The target is large ribosomal subunit protein uL22c from Chlorokybus atmophyticus.

Target sequence: MTQTGKSNIEAKAFARYITMSPYKVRRIVDQIRGRSYEEALMILQFMPYRACNPVLKVLYSAAANAKHNLGLNKSELSISEVKVDQGPVMKRFQPRAQGRGYPIRKPTCHISLTVKGLK

Starting binder sequence: PPEPTPAEKDAIVWRLIYLIGRRNGIEIRASDTIEENLQALIRYANPKDRSLAEFLLENYRAQQAQ

In silico complex, binder last:
């Protein structure tokens, strides 16, 4: 937790090294930032994107942390912050290419999601 | 969790439409289509909810084109 000033009413969750483009994940999280937990779930469940799965997992984890650590119910939660950082770009050569294959680039990202409640 | 069925997706988008409409004081008409109600939200909702309604409409249309 690296907040200042409001850490007692917030809970966070992280997902690191997700093998997805940060650009694609950012489009999704931009639509849930600042919304209630329940609204965010509906938005994510509506969309057919593969990138919704890791966002859903992080959202579930943040809500579970809020319930466990702060005693807050899902109906009381809103999403105060979502960050998607670029992770390492993984490079791979095909194993059978005797040093002559070209690299396959696999983008990664890290998702940080914070929920907060109303007392 | 498994991907929602088309009927479940319609139910989800209707719930979002009613949520956004109530929050913005916009009448939602069950006799109108999903697209028609989303267009009303795009026209009259606050800027943040308008952005969401546009996103929902774009996605809904893309799903219908398949």
């Amino acid at each position: 937790m690296t907040q200042t000033g409001k850490s007692n009413i917030e809970a966070k969750a992280f997902a690191r090294y997700i093998t997805m483009s940060p650009y694609k994940v950012r489009r999704i999280v931009d639509q849930i930032r600042g919304r209630s937990y329940e609204e965010a779930l509906m938005i994510l469940q509506f969309m057919p994107y593969r990138a919704c799965n890791p966002v859903l997992k992080v959202l579930y984890s943040a809500a579970a942390n809020a319930k466990h650590n702060l005693g807050l119910n899902k109906s009381e939660l809103s999403i105060s912050e979502v960050k998607v950082d670029q992770g390492p770009v993984m490079k791979r050569f095909q194993p059978r290419a005797q040093g002559r294959g070209y690299p396959i680039r696999k983008p990664t990202c890290h998702i940080s999601l914070t929920v907060k409640g109303l007392k | 969790p498994p991907e929602p069925t088309p009927a479940e997706k319609d139910a989800i988008v209707w719930r979002l439409i009613y949520l956004i409409g109530r929050r913005n004081g916009i009448e939602i008409r069950a006799s109108d289509t999903i697209e028609e109600n989303l267009q009303a939200l795009i026209r009259y909702a606050n800027p943040k909810d308008r952005s969401l309604a546009e996103f929902l409409l774009e996605n809904y249309r893309a799903q219908q084109a398949q």

Every structure and outcome described here was predicted by computer, not measured.

The first step paired V13F with L52F, and computed binding went down. Binder residue 13, in helix 1, lay against the target's Phe46 before and after. In helix 3, Leu52 had rested on the target's Arg35 and Ile43; phenylalanine kept Ile43 but traded Arg35 for Gln31. The binder's Lys48 also lost its backbone hydrogen bond to Arg35, so the larger ring may have pushed this region apart.

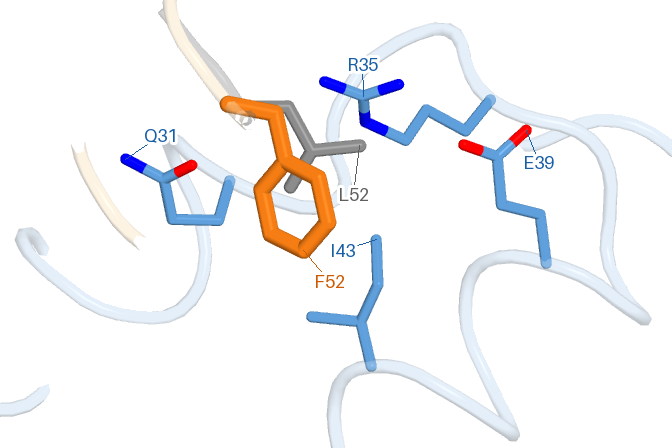
L52F beside target Gln31, Arg35, Glu39 and Ile43, with the old side chain in gray, the new one in orange and the target's residues in blue. In every panel, a dashed line is a polar contact in that particular model; the text counts only contacts that most of the models share.

With L16H and N59L, computed binding fell sharply, and the binder could not be placed reliably. Its Leu16, in helix 1, had covered the target's Met42 and Ile43, a greasy surface that polar histidine probably suited poorly. Asn59, in helix 3, had touched the target's Phe46 and hydrogen-bonded to Tyr49, a bond that a leucine side chain cannot make.

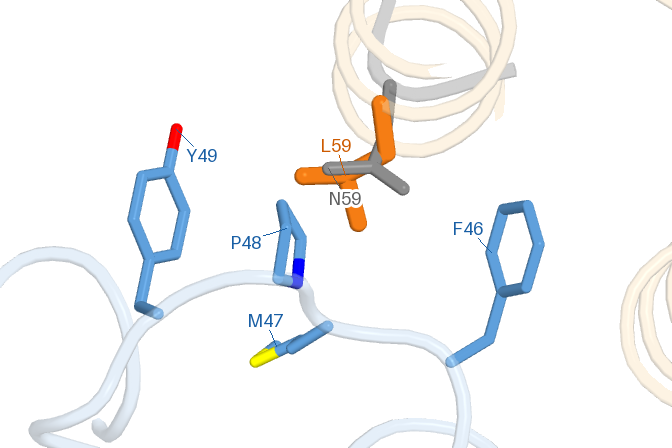
N59L with target Phe46, Met47, Pro48 and Tyr49.

S51N and L56Y, both in helix 3, also sent computed binding far down. The binder's Ser51 had only grazed the target's Gln31, whereas Leu56 had sat against Phe46. Tyrosine's bulk could have disturbed that fit, but no dependable model of the complex emerged to show it.

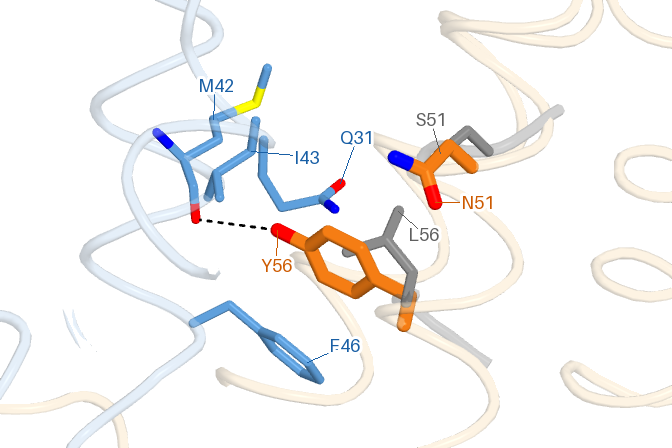
L56Y and S51N among target Gln31, Met42, Ile43 and Phe46.

Computed binding went down after V13L and R23E. The binder's new Leu13 kept the contact with target Phe46. Its Arg23, in helix 1, had formed a salt bridge with the target's Glu39 while lying near the like-charged Arg35. Glutamate removed that repulsion but put one acid beside another in place of the bridge, the likelier cause of the decline.

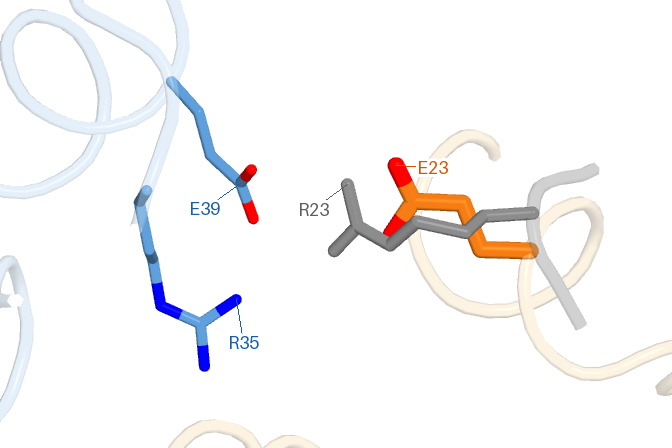
R23E near target Arg35 and Glu39.

The next step, V13M with L52Y, brought a large drop in computed binding. It replaced the binder's valine on target Phe46 and its leucine on Arg35 and Ile43, leaving the binder's position uncertain. Both designs with a ring at 52 had now lost ground, though each had also altered position 13.

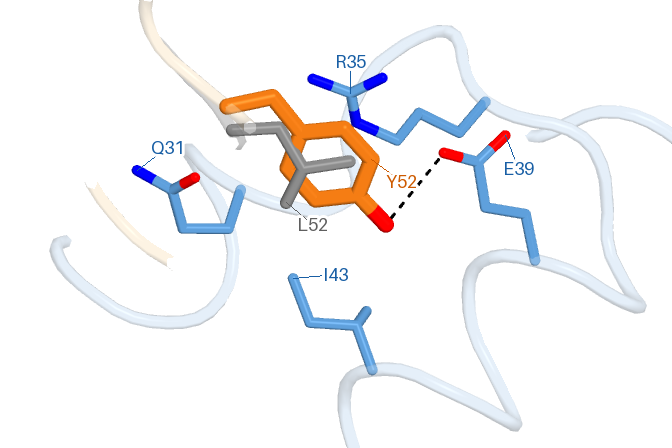
L52Y with target Gln31, Arg35, Glu39 and Ile43.

E3R and L52I cut computed binding steeply, again without a trustworthy arrangement of the chains. The binder's Glu3, in the opening loop, had no lasting target contact, which cast suspicion on position 52. Isoleucine matches leucine in size but branches nearer the backbone, so shape may have mattered against the target's Arg35 and Ile43. An effect of the charge reversal could not be excluded.

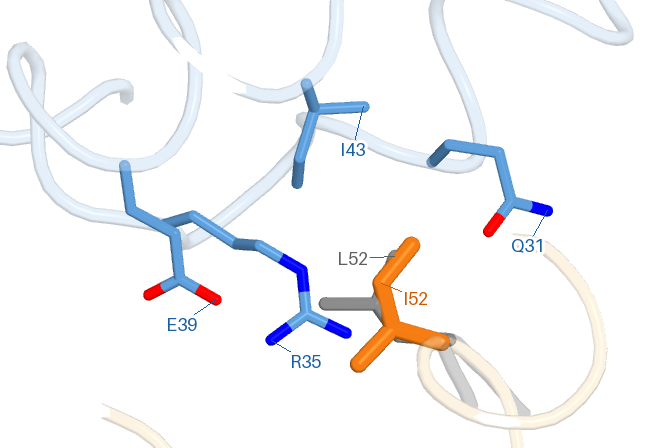
L52I with target Gln31, Arg35, Glu39 and Ile43.

Combining L16M with N59L lowered computed binding. The binder's Met16 still reached the target's Met42 and Ile43, while Leu59 kept Phe46 but gave up the hydrogen bond to Tyr49. Elsewhere, binder Leu19 left target Glu39, and Lys48 lost its hydrogen bond to the backbone of Arg33. The fall was smaller than when N59L came with L16H, so methionine was better tolerated than histidine at 16.

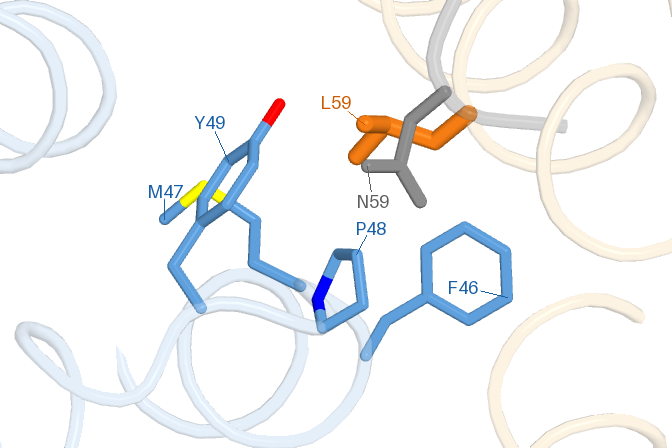
N59L beside target Phe46, Met47, Pro48 and Tyr49.

V13L together with N59V raised computed binding, and this design became the current lead. The binder's Leu13 lay on target Phe46, as valine had. Val59 gave up the hydrogen bond to the target's Tyr49 but nestled against both Phe46 and Pro48. That bond was therefore dispensable, and a compact nonpolar group seemed to suit the two rings, although neither swap was tested alone.

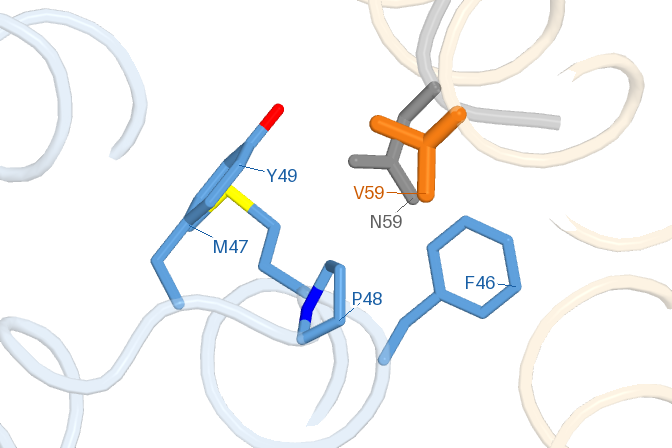
N59V with target Phe46, Met47, Pro48 and Tyr49.

On that background, L16Y and R23D drove computed binding far down, and the model found no convincing placement. The swaps put a bulky ring where binder Leu16 had met the target's Met42 and Ile43, and an acid where Arg23 had paired with Glu39. Both echoed earlier losses, and either could have been responsible.

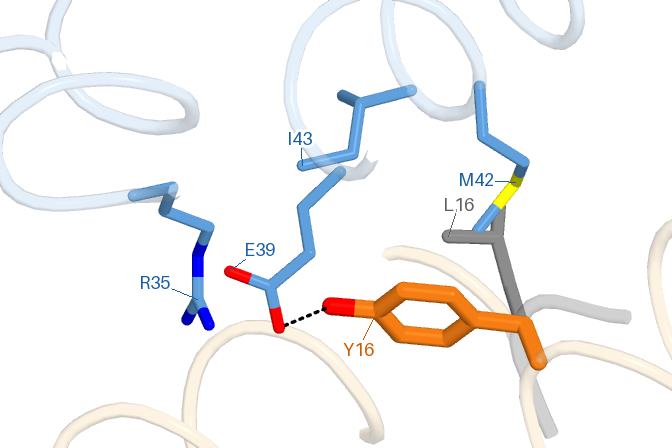
L16Y near target Arg35, Glu39, Met42 and Ile43.

Computed binding went up with K48F and A62E, both in helix 3, and they joined the current lead. The binder's Lys48 had hydrogen-bonded to the backbone of target Arg33, but it had also held a positive charge near Arg35. Phenylalanine lost that bond and that repulsion, lay across Gly34 and Arg35, and kept the backbone hydrogen bond to Arg35. Where Ala62 had made no steady contact, Glu62 hydrogen-bonded to the target's Tyr49. Both changes plausibly helped.

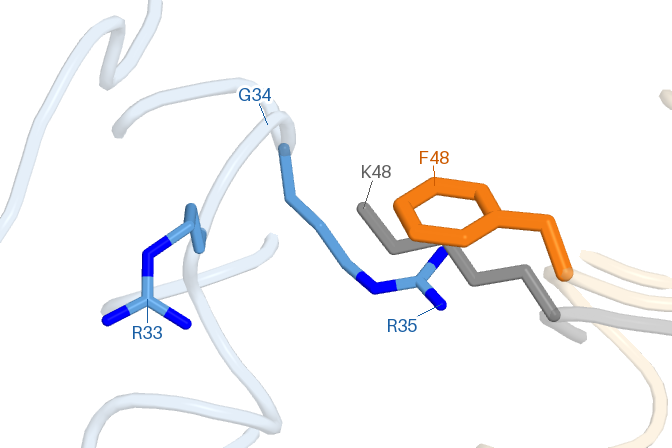
K48F at target Arg33, Gly34 and Arg35.

A steep decline in computed binding followed L16F and L56I. The binder's Phe16 lost the target's Met42 and Ile43 and only brushed Glu39, suggesting that a ring could not settle where leucine had. Ile56 stayed on target Phe46. Binder Gln63 gained contact with Pro48, but Leu19 parted from Glu39 and Glu62 lost its bond to Tyr49.

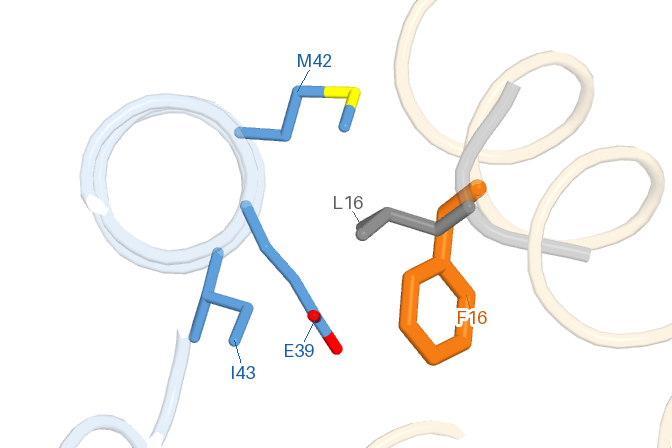
L16F with target Glu39, Met42 and Ile43.

R15H and L16V, neighbours in helix 1, took computed binding down. The binder's His15 touched target Met42, as arginine had. Val16 also kept Met42 but no longer reached Ile43, so it was probably too short to span both.

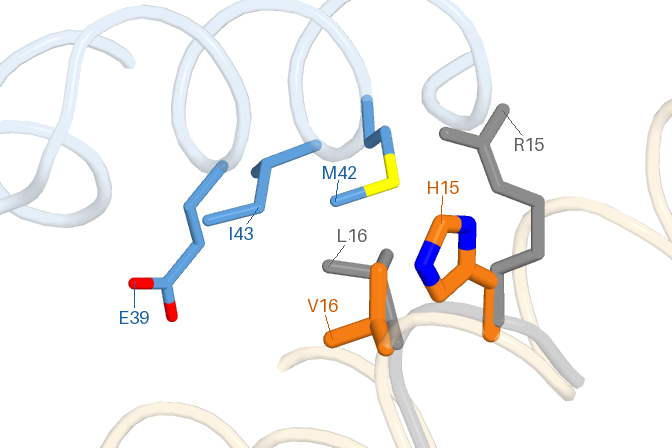
L16V and R15H beside target Glu39, Met42 and Ile43.

After P4Q and F48N, computed binding was lower. Binder position 4, in the opening loop, skimmed the target's Gln45 either way. Asn48 retained the backbone hydrogen bond to target Arg35 but lost the ring's cover of Gly34 and Arg35, hinting that Phe48 had offered more than the removal of a charge. New contacts from binder Pro1 to the target's Asn53 and Leu56 did not compensate.

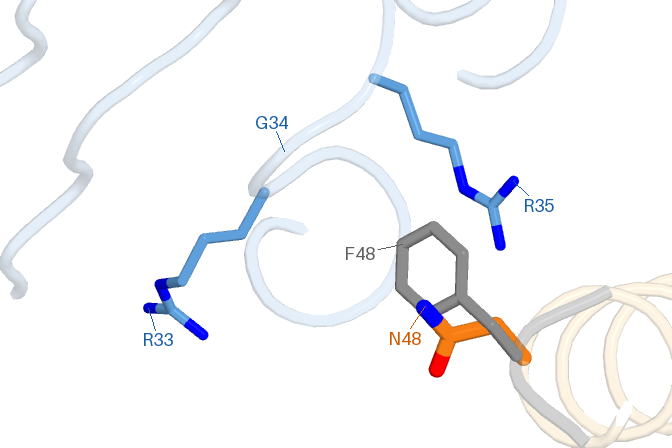
F48N at target Arg33, Gly34 and Arg35.

The step combining L56F and Y60H lowered computed binding greatly. The binder's Phe56 touched target Ile43 as well as Phe46, and its Ile12 also gained Phe46. Position 60, in helix 3, stayed at the fringe of Phe46. These contacts did not explain the loss.

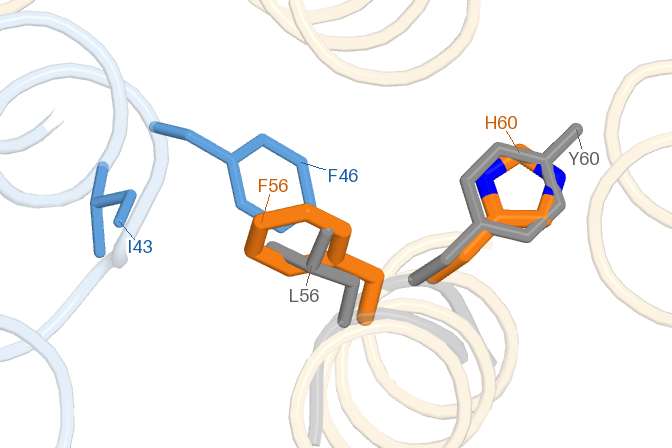
L56F and Y60H near target Ile43 and Phe46.

Y60M and Q63L left computed binding about level, and the current lead was retained. The binder's Met60 met target Phe46 as faintly as tyrosine had. Near the end of helix 3, Leu63 turned glutamine's glancing contact with Phe46 and Pro48 into a fuller one, and binder Lys9 gained a hydrogen bond to the Phe46 backbone. The additions brought no net predicted gain.

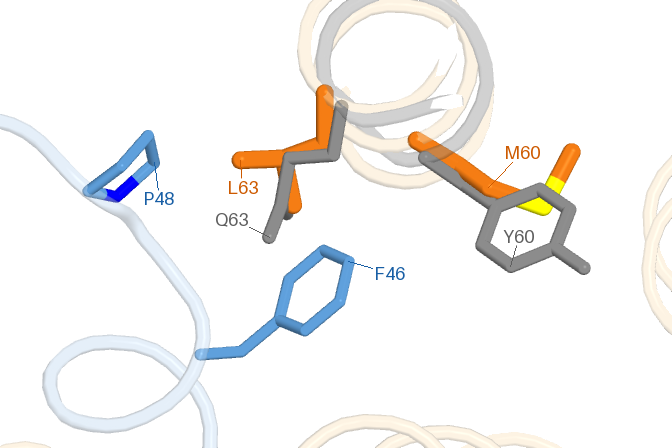
Q63L and Y60M with target Phe46 and Pro48.

L19R and Q63M sent computed binding up and were carried forward in the current lead. The binder's Leu19, in helix 1, had offered only hydrocarbon to the target's acidic Glu39. Arginine formed salt bridges with Glu38 and Glu39, hydrogen-bonded to Ser36 and leaned on Met42. Binder Arg15 also paired with Glu38, and Asp49 no longer sat close to the like-charged Glu39.

Binder Met63 settled onto the target's Phe46 and Pro48, and Lys9 again bonded to the Phe46 backbone. Similar contacts had brought no gain in the Leu63 design, so Arg19 was the more likely contributor, though it was never isolated.

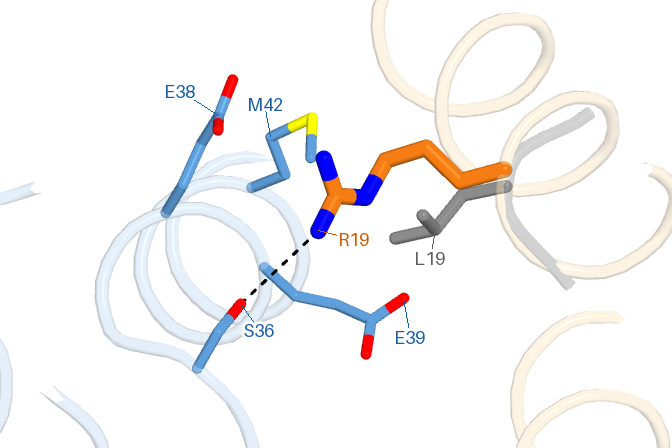
L19R among target Ser36, Glu38, Glu39 and Met42.

Computed binding dropped a long way with P1N and I12W. Binder position 1 had no steady target contact in either form. In helix 1, Trp12 kept isoleucine's contacts with the target's Met42 and Gln45 and added Phe46, but nearby Arg15 lost both Glu38 and Met42, perhaps crowded out by the ring. Binder Asp49 was again near Glu39, and a new salt bridge from Glu62 to target Arg27 did not offset the losses.

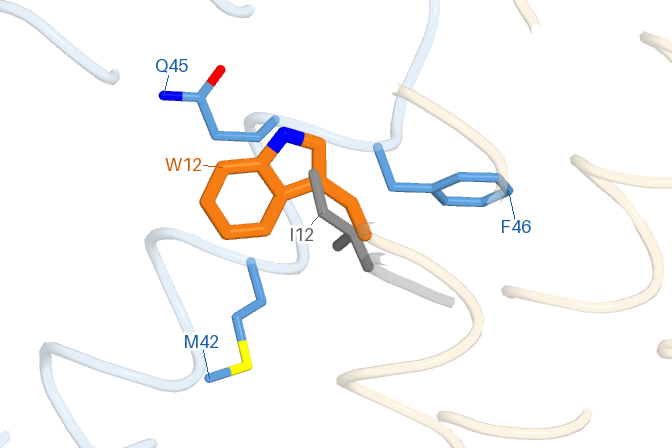
I12W with target Met42, Gln45 and Phe46.

L56D and E58D, in helix 3, reduced computed binding. The binder's Asp56 still touched target Phe46, but a charged group is generally a poor partner for an aromatic face. The shorter Asp58 lost glutamate's faint contact with target Arg27, and binder Lys9 lost its bond to the Phe46 backbone. Even so, this pair cost less than those with bulkier or differently branched residues at 56, so fit may have mattered as much as polarity.

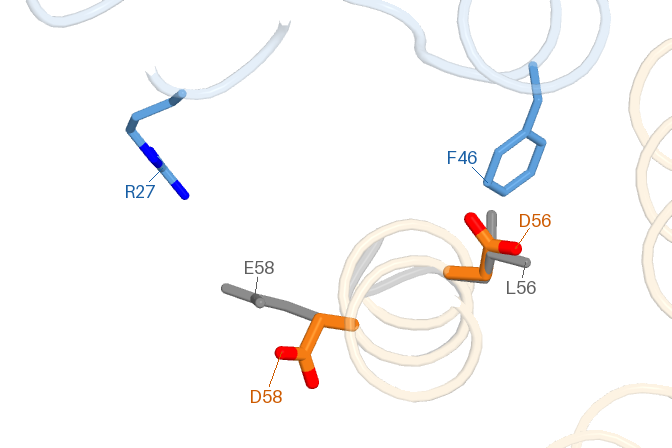
L56D and E58D near target Arg27 and Phe46.

The best design overall carried V13L, L19R, K48F, N59V, A62E and Q63M. Its computed binding was far above that of the start, and its interface was predicted with confidence.

Final binder sequence: PPEPTPAEKDAILWRLIYRIGRRNGIEIRASDTIEENLQALIRYANPFDRSLAEFLLEVYREMQAQ

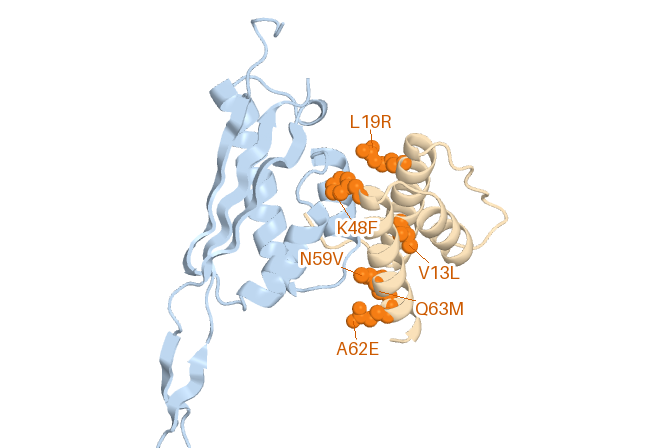
The whole final complex, with the target in pale blue, the binder in pale orange and the side chains that differ from the start as orange spheres.

For this target, the predictions favored closely fitting aliphatic side chains over Met42, Ile43 and Phe46. Binder Leu16, Leu52 and Leu56 appeared central: every design that replaced one lost computed binding, although always with a second swap present. Ile12 and Leu13 extended that surface, while Val59 and Met63 covered the target's Phe46 and Pro48, and Phe55 lay on Gln31 and Met47.

Around this core, the predictions favored arginines at binder positions 15, 19 and 23, facing the target's Glu38 and Glu39. The target's Arg35 was met by a ring at binder position 48 and an acid at 49, and its Tyr49 by a hydrogen bond from Glu62.

The predictions argued against aromatic rings at binder positions 12, 16, 52 and 56, acids at 23 and 56, and the assumption that isoleucine or valine could stand in for leucine. Extra contacts alone were a poor guide; the favored designs kept the leucine core and matched the shape and charge around it.